The target is a pyrophosphatase from Flavobacteriaceae.

Target sequence: MEYSEKLKMLAQNLRKSEKVNSFDSLEERESETLAHSILDIEESCKTLLNNLFPKLEPTTLSQDEINELLFDIGEELRHILYHINDPKFYDYLKE

Starting binder: SATEDFLKQLRLLAAAADRAFADPDANEEDFKKLVQKFKDNLKNKEGYNKIYVRIFEKNLKYLKRYLDVRNYELAAKLLKYLIEHIKELAQ

Co-folded model of the target and the binder:
């Protein structure tokens, strides 16, 4: 499924929430922004699990290779935190 | 310094993204041109720190996706995050 189609589907599902479901253009854009964040987090999780963590398994890694992998892992985690730290990510939890 | 020039270019991109958000019809092509120009400069070995280039390149896939769906607000937010992240690393 293409990213733009997955984004539209996810944004439509998020609009089912009473706090997101609005005909205001700001609320429509907000649901798309949240969908972008969720899809980007998913991508970072896949990179961590399927690429970076498995690369740490060999016992033959040099110190430099380990340091570069830890840097890349840290960058994926910082990217996830960047999305989670957006206050709009939690607006839908307020009642 | 090369790091200050790298950050200056990112700030120019973030400002262009803000303009594209405010008025896409007037500004989106200029923003896309600046993104492409910066990408080309990275290939031409501007003497930038390779770690900072790598950070930008890892995030380029997200920036491209935001451009494809015309979400310039999120593009600007990403670029502003990258600026602050690189500033912290450069300390």
């Amino acid at each position: 499924m293409e990213y733009s189609e997955k984004l539209k589907m996810l944004a439509q599902n998020l609009r089912k929430s009473e706090k997101v479901n609005s005909f205001d253009s700001l609320e429509e854009r907000e649901s798309e922004t949240l969908a972008h964040s969720i899809l980007d987090i998913e991508e970072s999780c896949k990179t961590l699990l399927n690429n970076l963590f498995p690369k740490l398994e060999p016992t033959t890694l040099s110190q430099d290779e380990i340091n570069e992998l830890l840097f890349d892992i840290g960058e994926e985690l910082r990217h996830i935190l960047y999305h989670i730290n957006d206050p709009k990510f939690y607006d839908y939890l307020k009642e | 310094s090369a790091t200050e020039d790298f950050l200056k270019q990112l700030r120019l991109l973030a400002a262009a993204a803000d303009r594209a958000f405010a008025d896409p019809d007037a500004n989106e092509e200029d923003f896309k041109k600046l993104v492409q120009k910066f990408k080309d400069n990275l290939k031409n070995k501007e003497g930038y720190n390779k770690i900072y280039v790598r950070i930008f390149e890892k995030n380029l896939k997200y920036l491209k996706r935001y451009l494809d769906v015309r979400n310039y607000e999120l593009a600007a937010k990403l670029l502003k995050y990258l600026i602050e992240h690189i500033k912290e690393l450069a300390q």

All structures here are computed, and every verdict on binding comes from a prediction of the interface, not a measurement.

Round 1 tries Y62D on the starting binder, the first parent (the best design so far). Y62, in binder helix 3, lies against target D40 and H79 and hydrogen-bonds to target S44. The replacement makes predicted binding about the same, so the parent stays. D62 hydrogen-bonds to target H79 but sits near the like-charged D40, while binder R54 gains a salt bridge to target E68. Gains and losses may cancel.

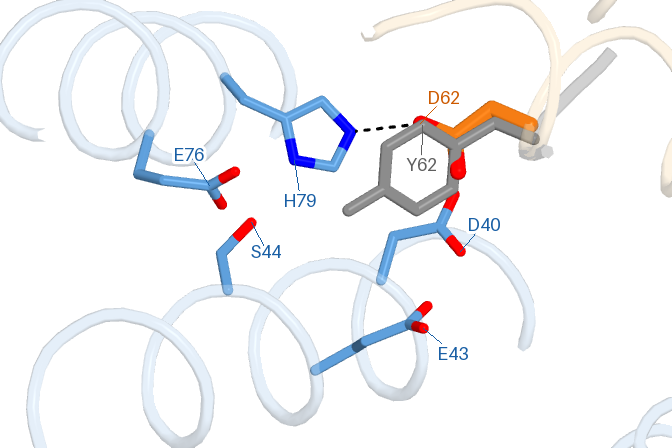
Y62D near target D40, S44 and H79, with the old side chain gray, the new one orange and target residues blue. Dashes in these pictures mark polar contacts in a single prediction; the text follows the consensus of the predictions, so the two can differ.

Round 2 tries H85Q in binder helix 4, where the histidine hydrogen-bonds to target E75. Predicted affinity stands below the parent's, and the replacement is dropped. The variant has no reliable placement on the target; perhaps flexible glutamine holds that bond less well.

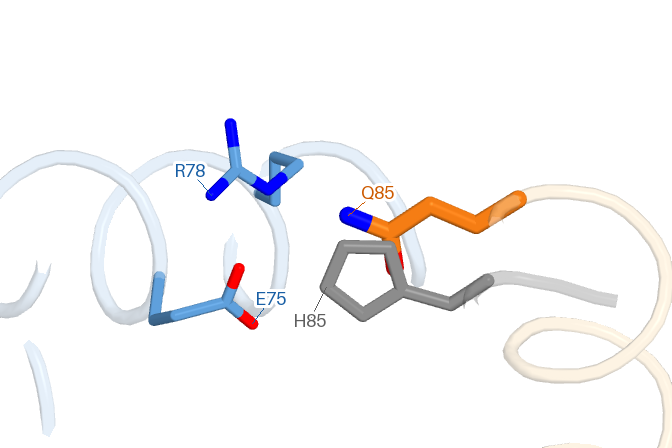
H85Q near target E75 and R78.

Round 3 tries R65K/Y66F in helix 3. R65 rests against target Y3, and Y66 touches and hydrogen-bonds to target D40. With this pair, modelled recognition deteriorates, and neither is kept. No trustworthy pose emerges. Phenylalanine lacks the bonding hydroxyl, but its effect cannot be separated from the lysine's.

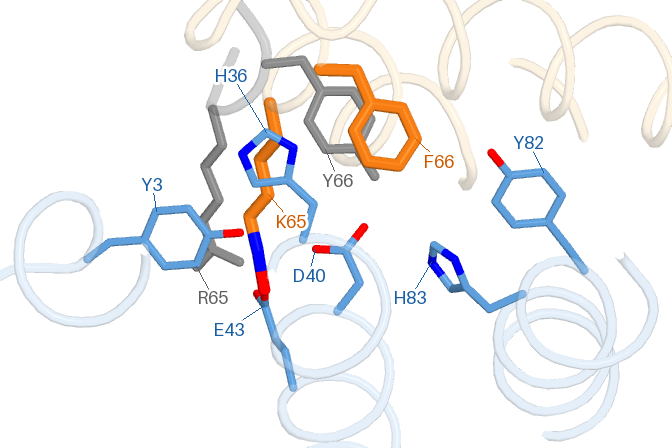
R65K/Y66F near target Y3, H36 and D40.

Round 4 tries Y66W, changing only the tyrosine bonded to target D40. It makes predicted binding stronger, and the variant becomes the parent. W66 lies against target H36, D40 and H83 and hydrogen-bonds to target Y82. The indole probably suits this ring-rich patch by covering more surface while still offering a hydrogen-bond donor.

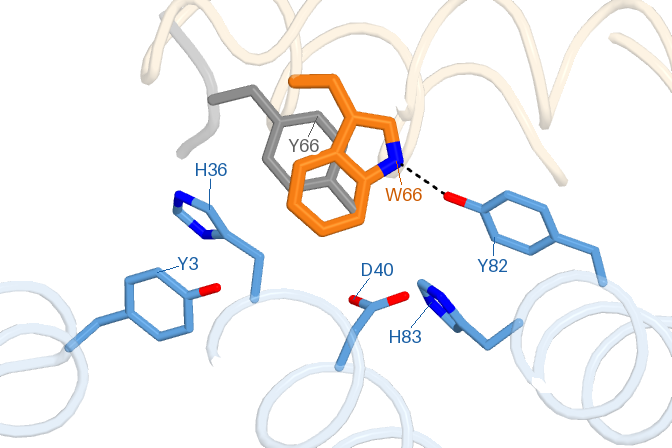
Y66W near target H36, D40, Y82 and H83.

Round 5 tries N71S in the binder loop between helices 3 and 4. N71 hydrogen-bonds to target T33 and touches target H36. Computed affinity falls below the parent's, so asparagine stays. The pose is uncertain; serine may be too short to reach the same partners.

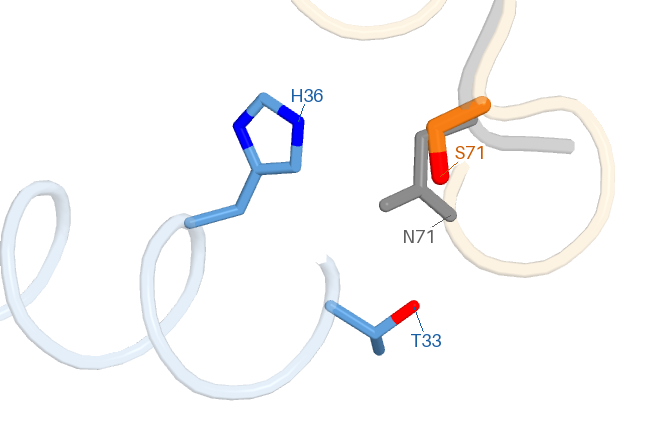
N71S near target T33 and H36.

Round 6 tries Y62M. In this parent, Y62 hydrogen-bonds to target E76 and leans on target H79. Recognition is expected to deteriorate, and the parent stands. The variant finds no dependable pose. Methionine offers little hydrogen bonding, which may matter where both tyrosine and aspartate found polar partners.

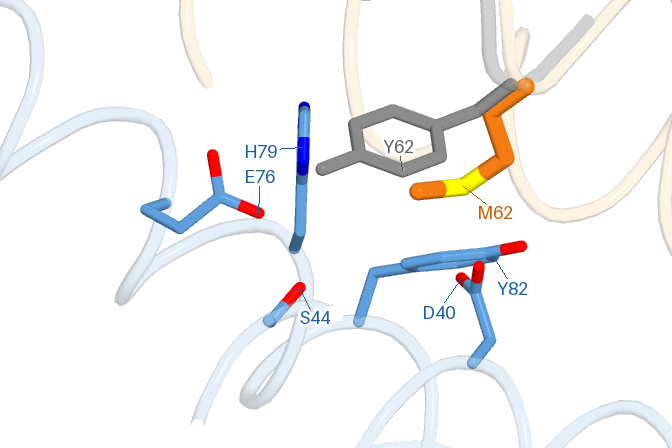
Y62M near target S44, E76 and H79.

Round 7 tries Y62Q, replacing the same tyrosine beside target E76 and H79. It makes predicted binding much weaker and is discarded. With no reliable pose, contacts cannot explain why. Polarity alone is evidently not enough, although aspartate was tolerated in the earlier parent.

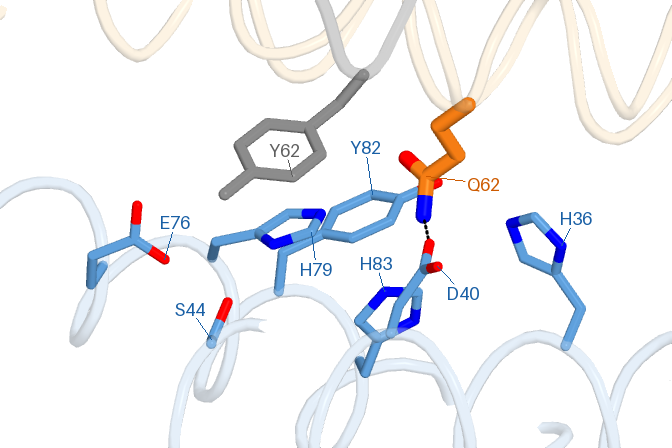
Y62Q near target D40, E76 and H79.

Round 8 tries I55F/R65N in helix 3. I55 sits against target F71 and E75, and R65 now forms salt bridges with target D40 and E43. Predicted affinity stands far below the parent's, and both are dropped. The placement is unresolved. Crowding by phenylalanine, loss of the positive charge, or both could be responsible.

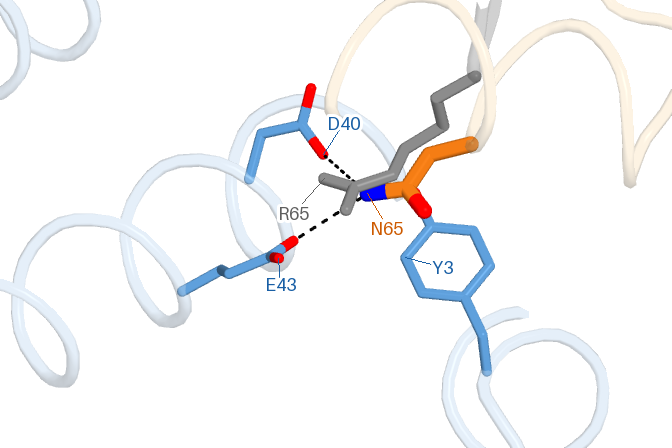
R65N, from I55F/R65N, near target D40 and E43.

Round 9 tries L74R in helix 4, where the leucine touches target T33, H36 and H83. Modelled recognition improves, and R74 is carried forward. Arginine keeps contact with target T33, hydrogen-bonds to target Y82, including through backbone, and forms a salt bridge with target D86. Its long stem probably preserves packing while its charged tip reaches partners that leucine cannot use.

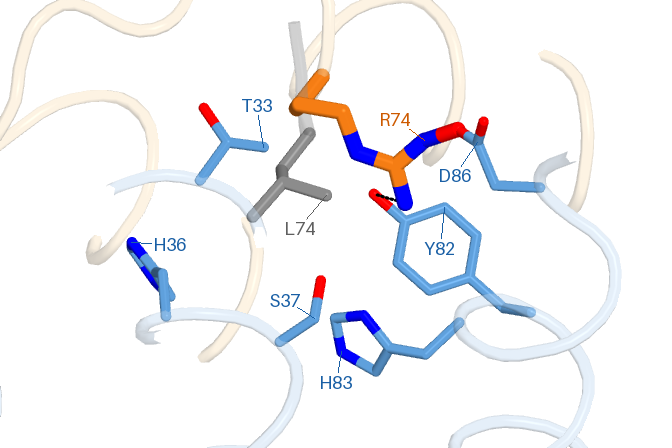
L74R near target T33, Y82, H83 and D86.

Round 10 tries K77E in helix 4. K77 forms a salt bridge with target D86 but lies near the positive target K88. The replacement makes no clear difference to predicted binding and is not kept. E77 faces a like charge in target D86, and binder Y62 loses its bond to target E76. The lysine's bridge seems dispensable, perhaps because binder R74 also engages that aspartate.

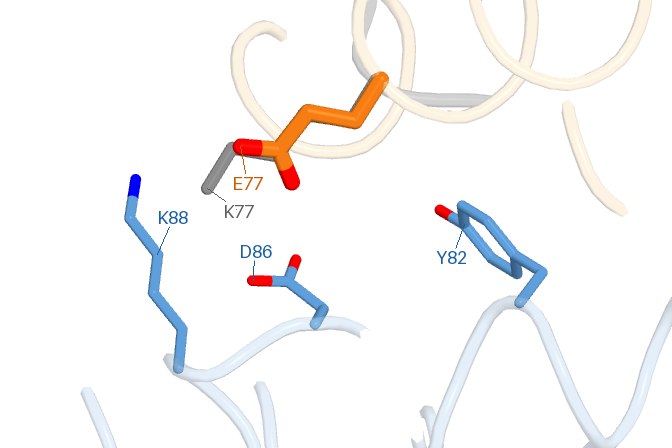
K77E near target Y82, D86 and K88.

Round 11 tries R54P/L78N. R54, in helix 3, pairs with target E68 and D72 and touches target F71; L78, in helix 4, rests on target Y82. Computed affinity ends far below the parent's, and the pair is rejected. No credible pose remains. Proline removes the charge and may distort the helix, while asparagine gives up a hydrophobic contact; either could be costly.

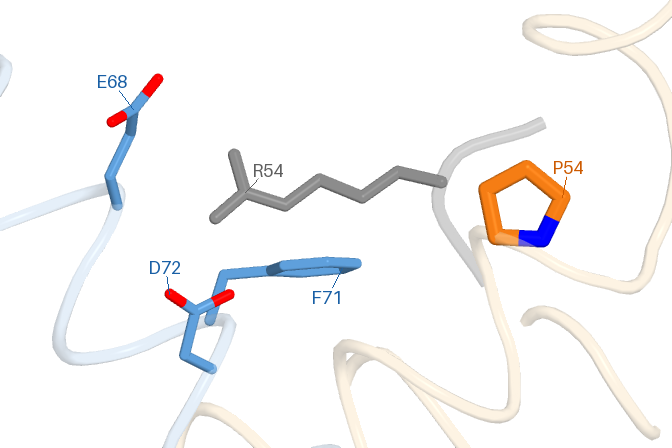
R54P near target E68, F71 and D72, with the variant laid onto the earlier design's pose.

Round 12 tries R54K/K77V, replacing the arginine paired with target E68 and D72 and the lysine between target D86 and K88. Recognition is predicted to improve, and both enter the parent. K54 retains the arginine's salt bridges and its contact with target F71. V77 settles against target Y82, with no charge to repel target K88. That is a plausible source of the gain, though neither replacement is tested alone.

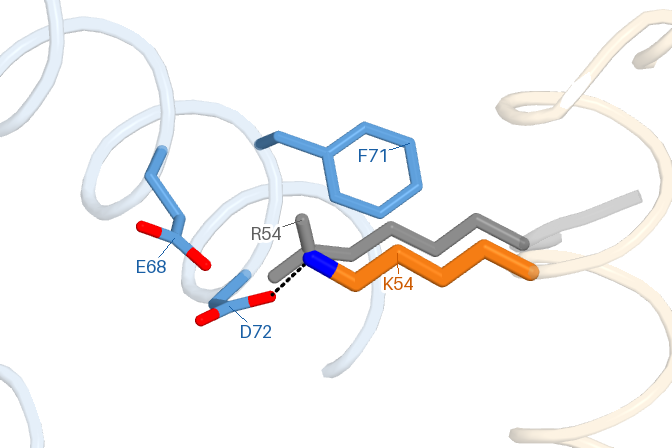
R54K, from R54K/K77V, near target E68, F71 and D72.

Round 13 tries K58Y/H85N. K58, in helix 3, touches target F71 and E75 and pairs with target D72; H85 hydrogen-bonds to target E75 and R78. The pair makes predicted binding stronger and is carried forward. Y58 spreads across target F71, D72, E75 and E76, hydrogen-bonding to the last, while N85 only grazes target R78. Binder N59 now bonds to target E75, and binder K61 switches its salt bridge from target E43 to E76. The broad tyrosine contact may drive the gain, but the pair shares the credit.

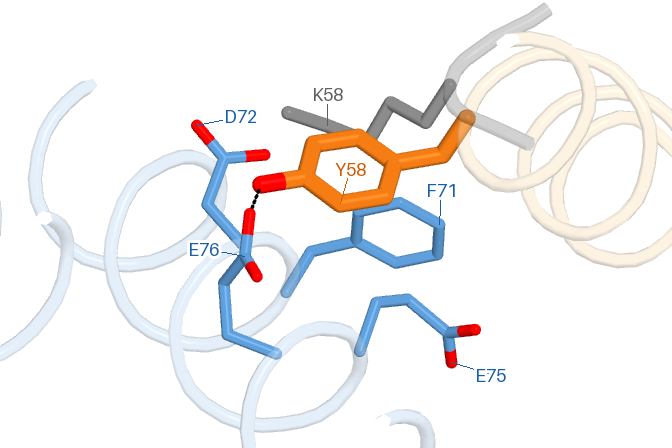
K58Y, from K58Y/H85N, near target F71, D72, E75 and E76.

Round 14 tries K61H/R74L. K61, in helix 3, pairs with target E76, and R74 engages target T33, Y82 and D86. Predicted affinity stands far below the parent's, so neither is kept. H61 makes no lasting contact, and L74 only rests against target T33 and H83. Losing salt bridges on both helices is the likely cost, consistent with round 9.

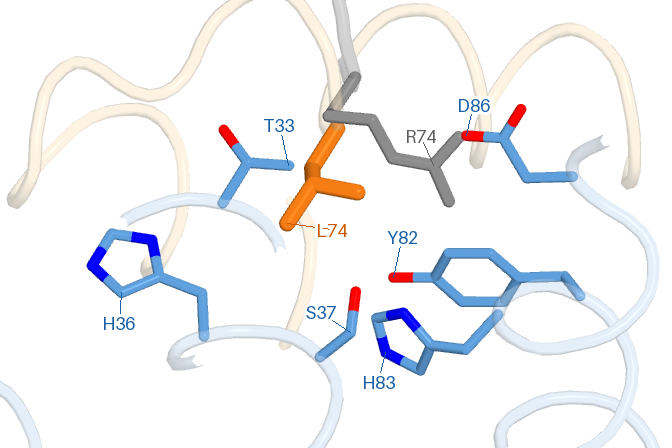
R74L, from K61H/R74L, near target T33, Y82, H83 and D86.

Round 15 tries W66Y. W66 touches target T33, H36 and H83 and hydrogen-bonds to target Y82. Modelled recognition deteriorates sharply, and tryptophan stays. Y66 hydrogen-bonds to target D40, H79 and H83, yet binder N71 and R74 lose contacts with target T33, and the arginine loses a bond to target Y82. Tryptophan's shape may position its neighbors in a way that extra hydrogen bonds cannot replace.

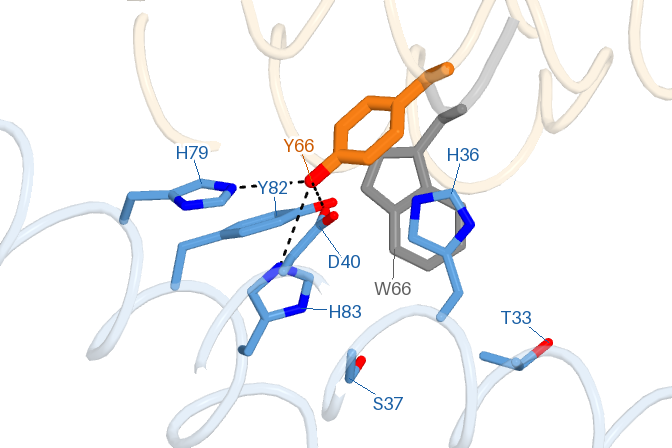
W66Y near target T33, H36, D40, H79, Y82 and H83.

Round 16 tries K54L. K54 pairs with target E68 and touches target F71. The replacement makes predicted binding much weaker and is dropped. The binder shifts, L54 has no stable partner, and binder Y62 loses its bond to target S44. A positive charge here probably helps hold helix 3 in register.

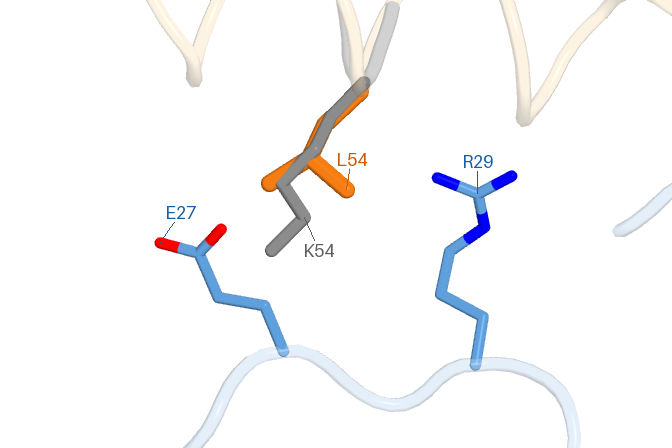
K54L near target E27 and R29, with the old binder laid onto the new pose.

Round 17 tries Y58H/R74E. Y58 covers target F71, D72, E75 and E76, and R74 bonds to target Y82 and D86. Computed affinity stands below the parent's, and the parent remains. H58 keeps the bond to target E76 but loses target F71. E74 still bonds to target Y82 and pairs with target K88, but faces the like-charged D86. The smaller ring, the reversed charge, or both may account for the decline.

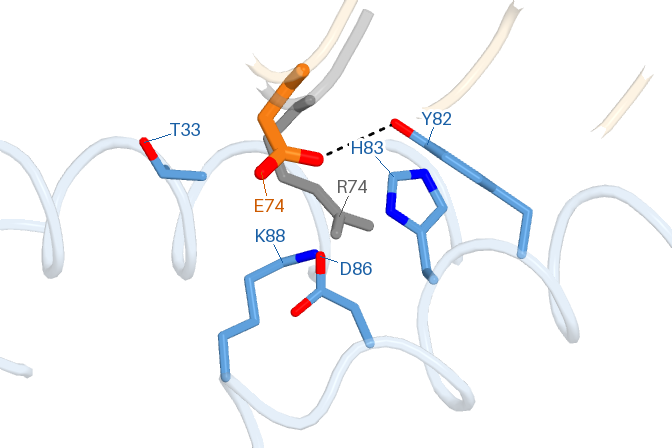
R74E, from Y58H/R74E, near target Y82, D86 and K88.

Round 18 tries K54V/Y58N, replacing the lysine paired with target E68 and the tyrosine spanning target F71 to E76. Recognition is expected to deteriorate, and neither is kept. V54 touches target F71 without a salt bridge, N58 only hydrogen-bonds to target E75, and binder K61 loses its bridge to target E76. Lost charge pairing and reduced coverage probably outweigh the new bond.

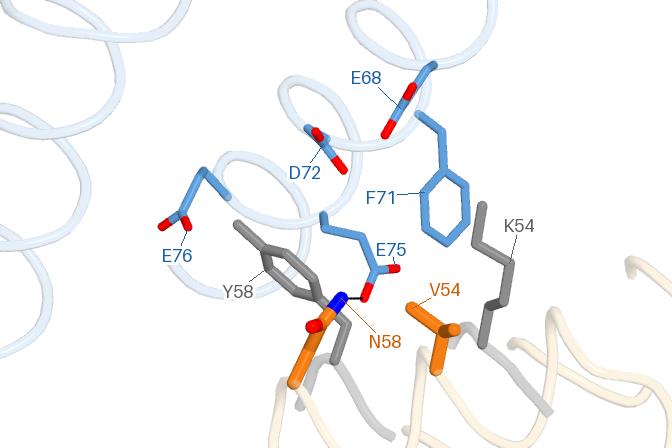
K54V/Y58N near target E68, F71, D72, E75 and E76.

The best design overall is the round 13 parent, carrying R54K/K58Y/Y66W/L74R/K77V/H85N. Its modelled interface is confident, and it is predicted to bind far better than the start.

Final binder: SATEDFLKQLRLLAAAADRAFADPDANEEDFKKLVQKFKDNLKNKEGYNKIYVKIFEYNLKYLKRWLDVRNYERAAVLLKYLIENIKELAQ

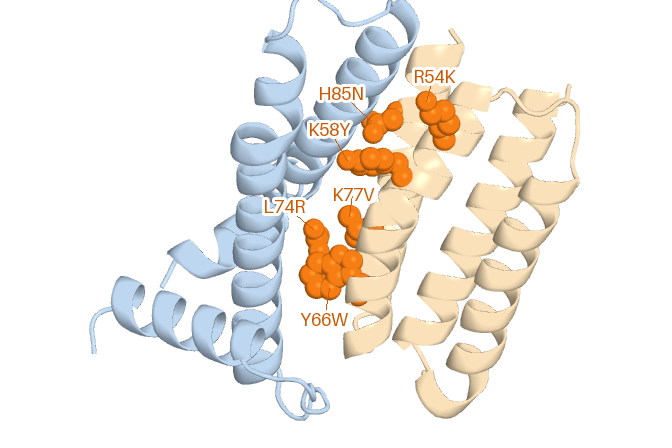
The final complex, with the target pale blue, the binder pale orange and side chains that differ from the start as orange spheres.

The predictions favor a helix 3 that meets the target's acidic surface with positive charges and broad rings. Binder position 54 suits lysine or arginine beside target E68, while binder K61 and R65 pair with target E76 and D40. Binder I55 and Y58 cover target F71 and E75, and binder Y62 links target S44, E76 and H79. Position 66 favors tryptophan against target T33, H36, Y82 and H83.

Further along, the predictions favor asparagine at binder position 71 for target T33, and arginine at 74 for target Y82 and D86. Binder V77, L78 and Y81 give target Y82 a nonpolar surround, and position 77 needs no positive charge. The support for Y58, V77, K61, R65, I55 and L78 rests largely on paired replacements and is less certain.

The predictions disfavor uncharged residues at binder position 54, methionine or glutamine at 62, smaller rings at 66, serine at 71 and leucine at 74. Glutamine at 85 also fares poorly, although asparagine is accepted alongside Y58. Extra hydrogen bonds are no guarantee of better predicted binding when they disturb the neighboring contacts.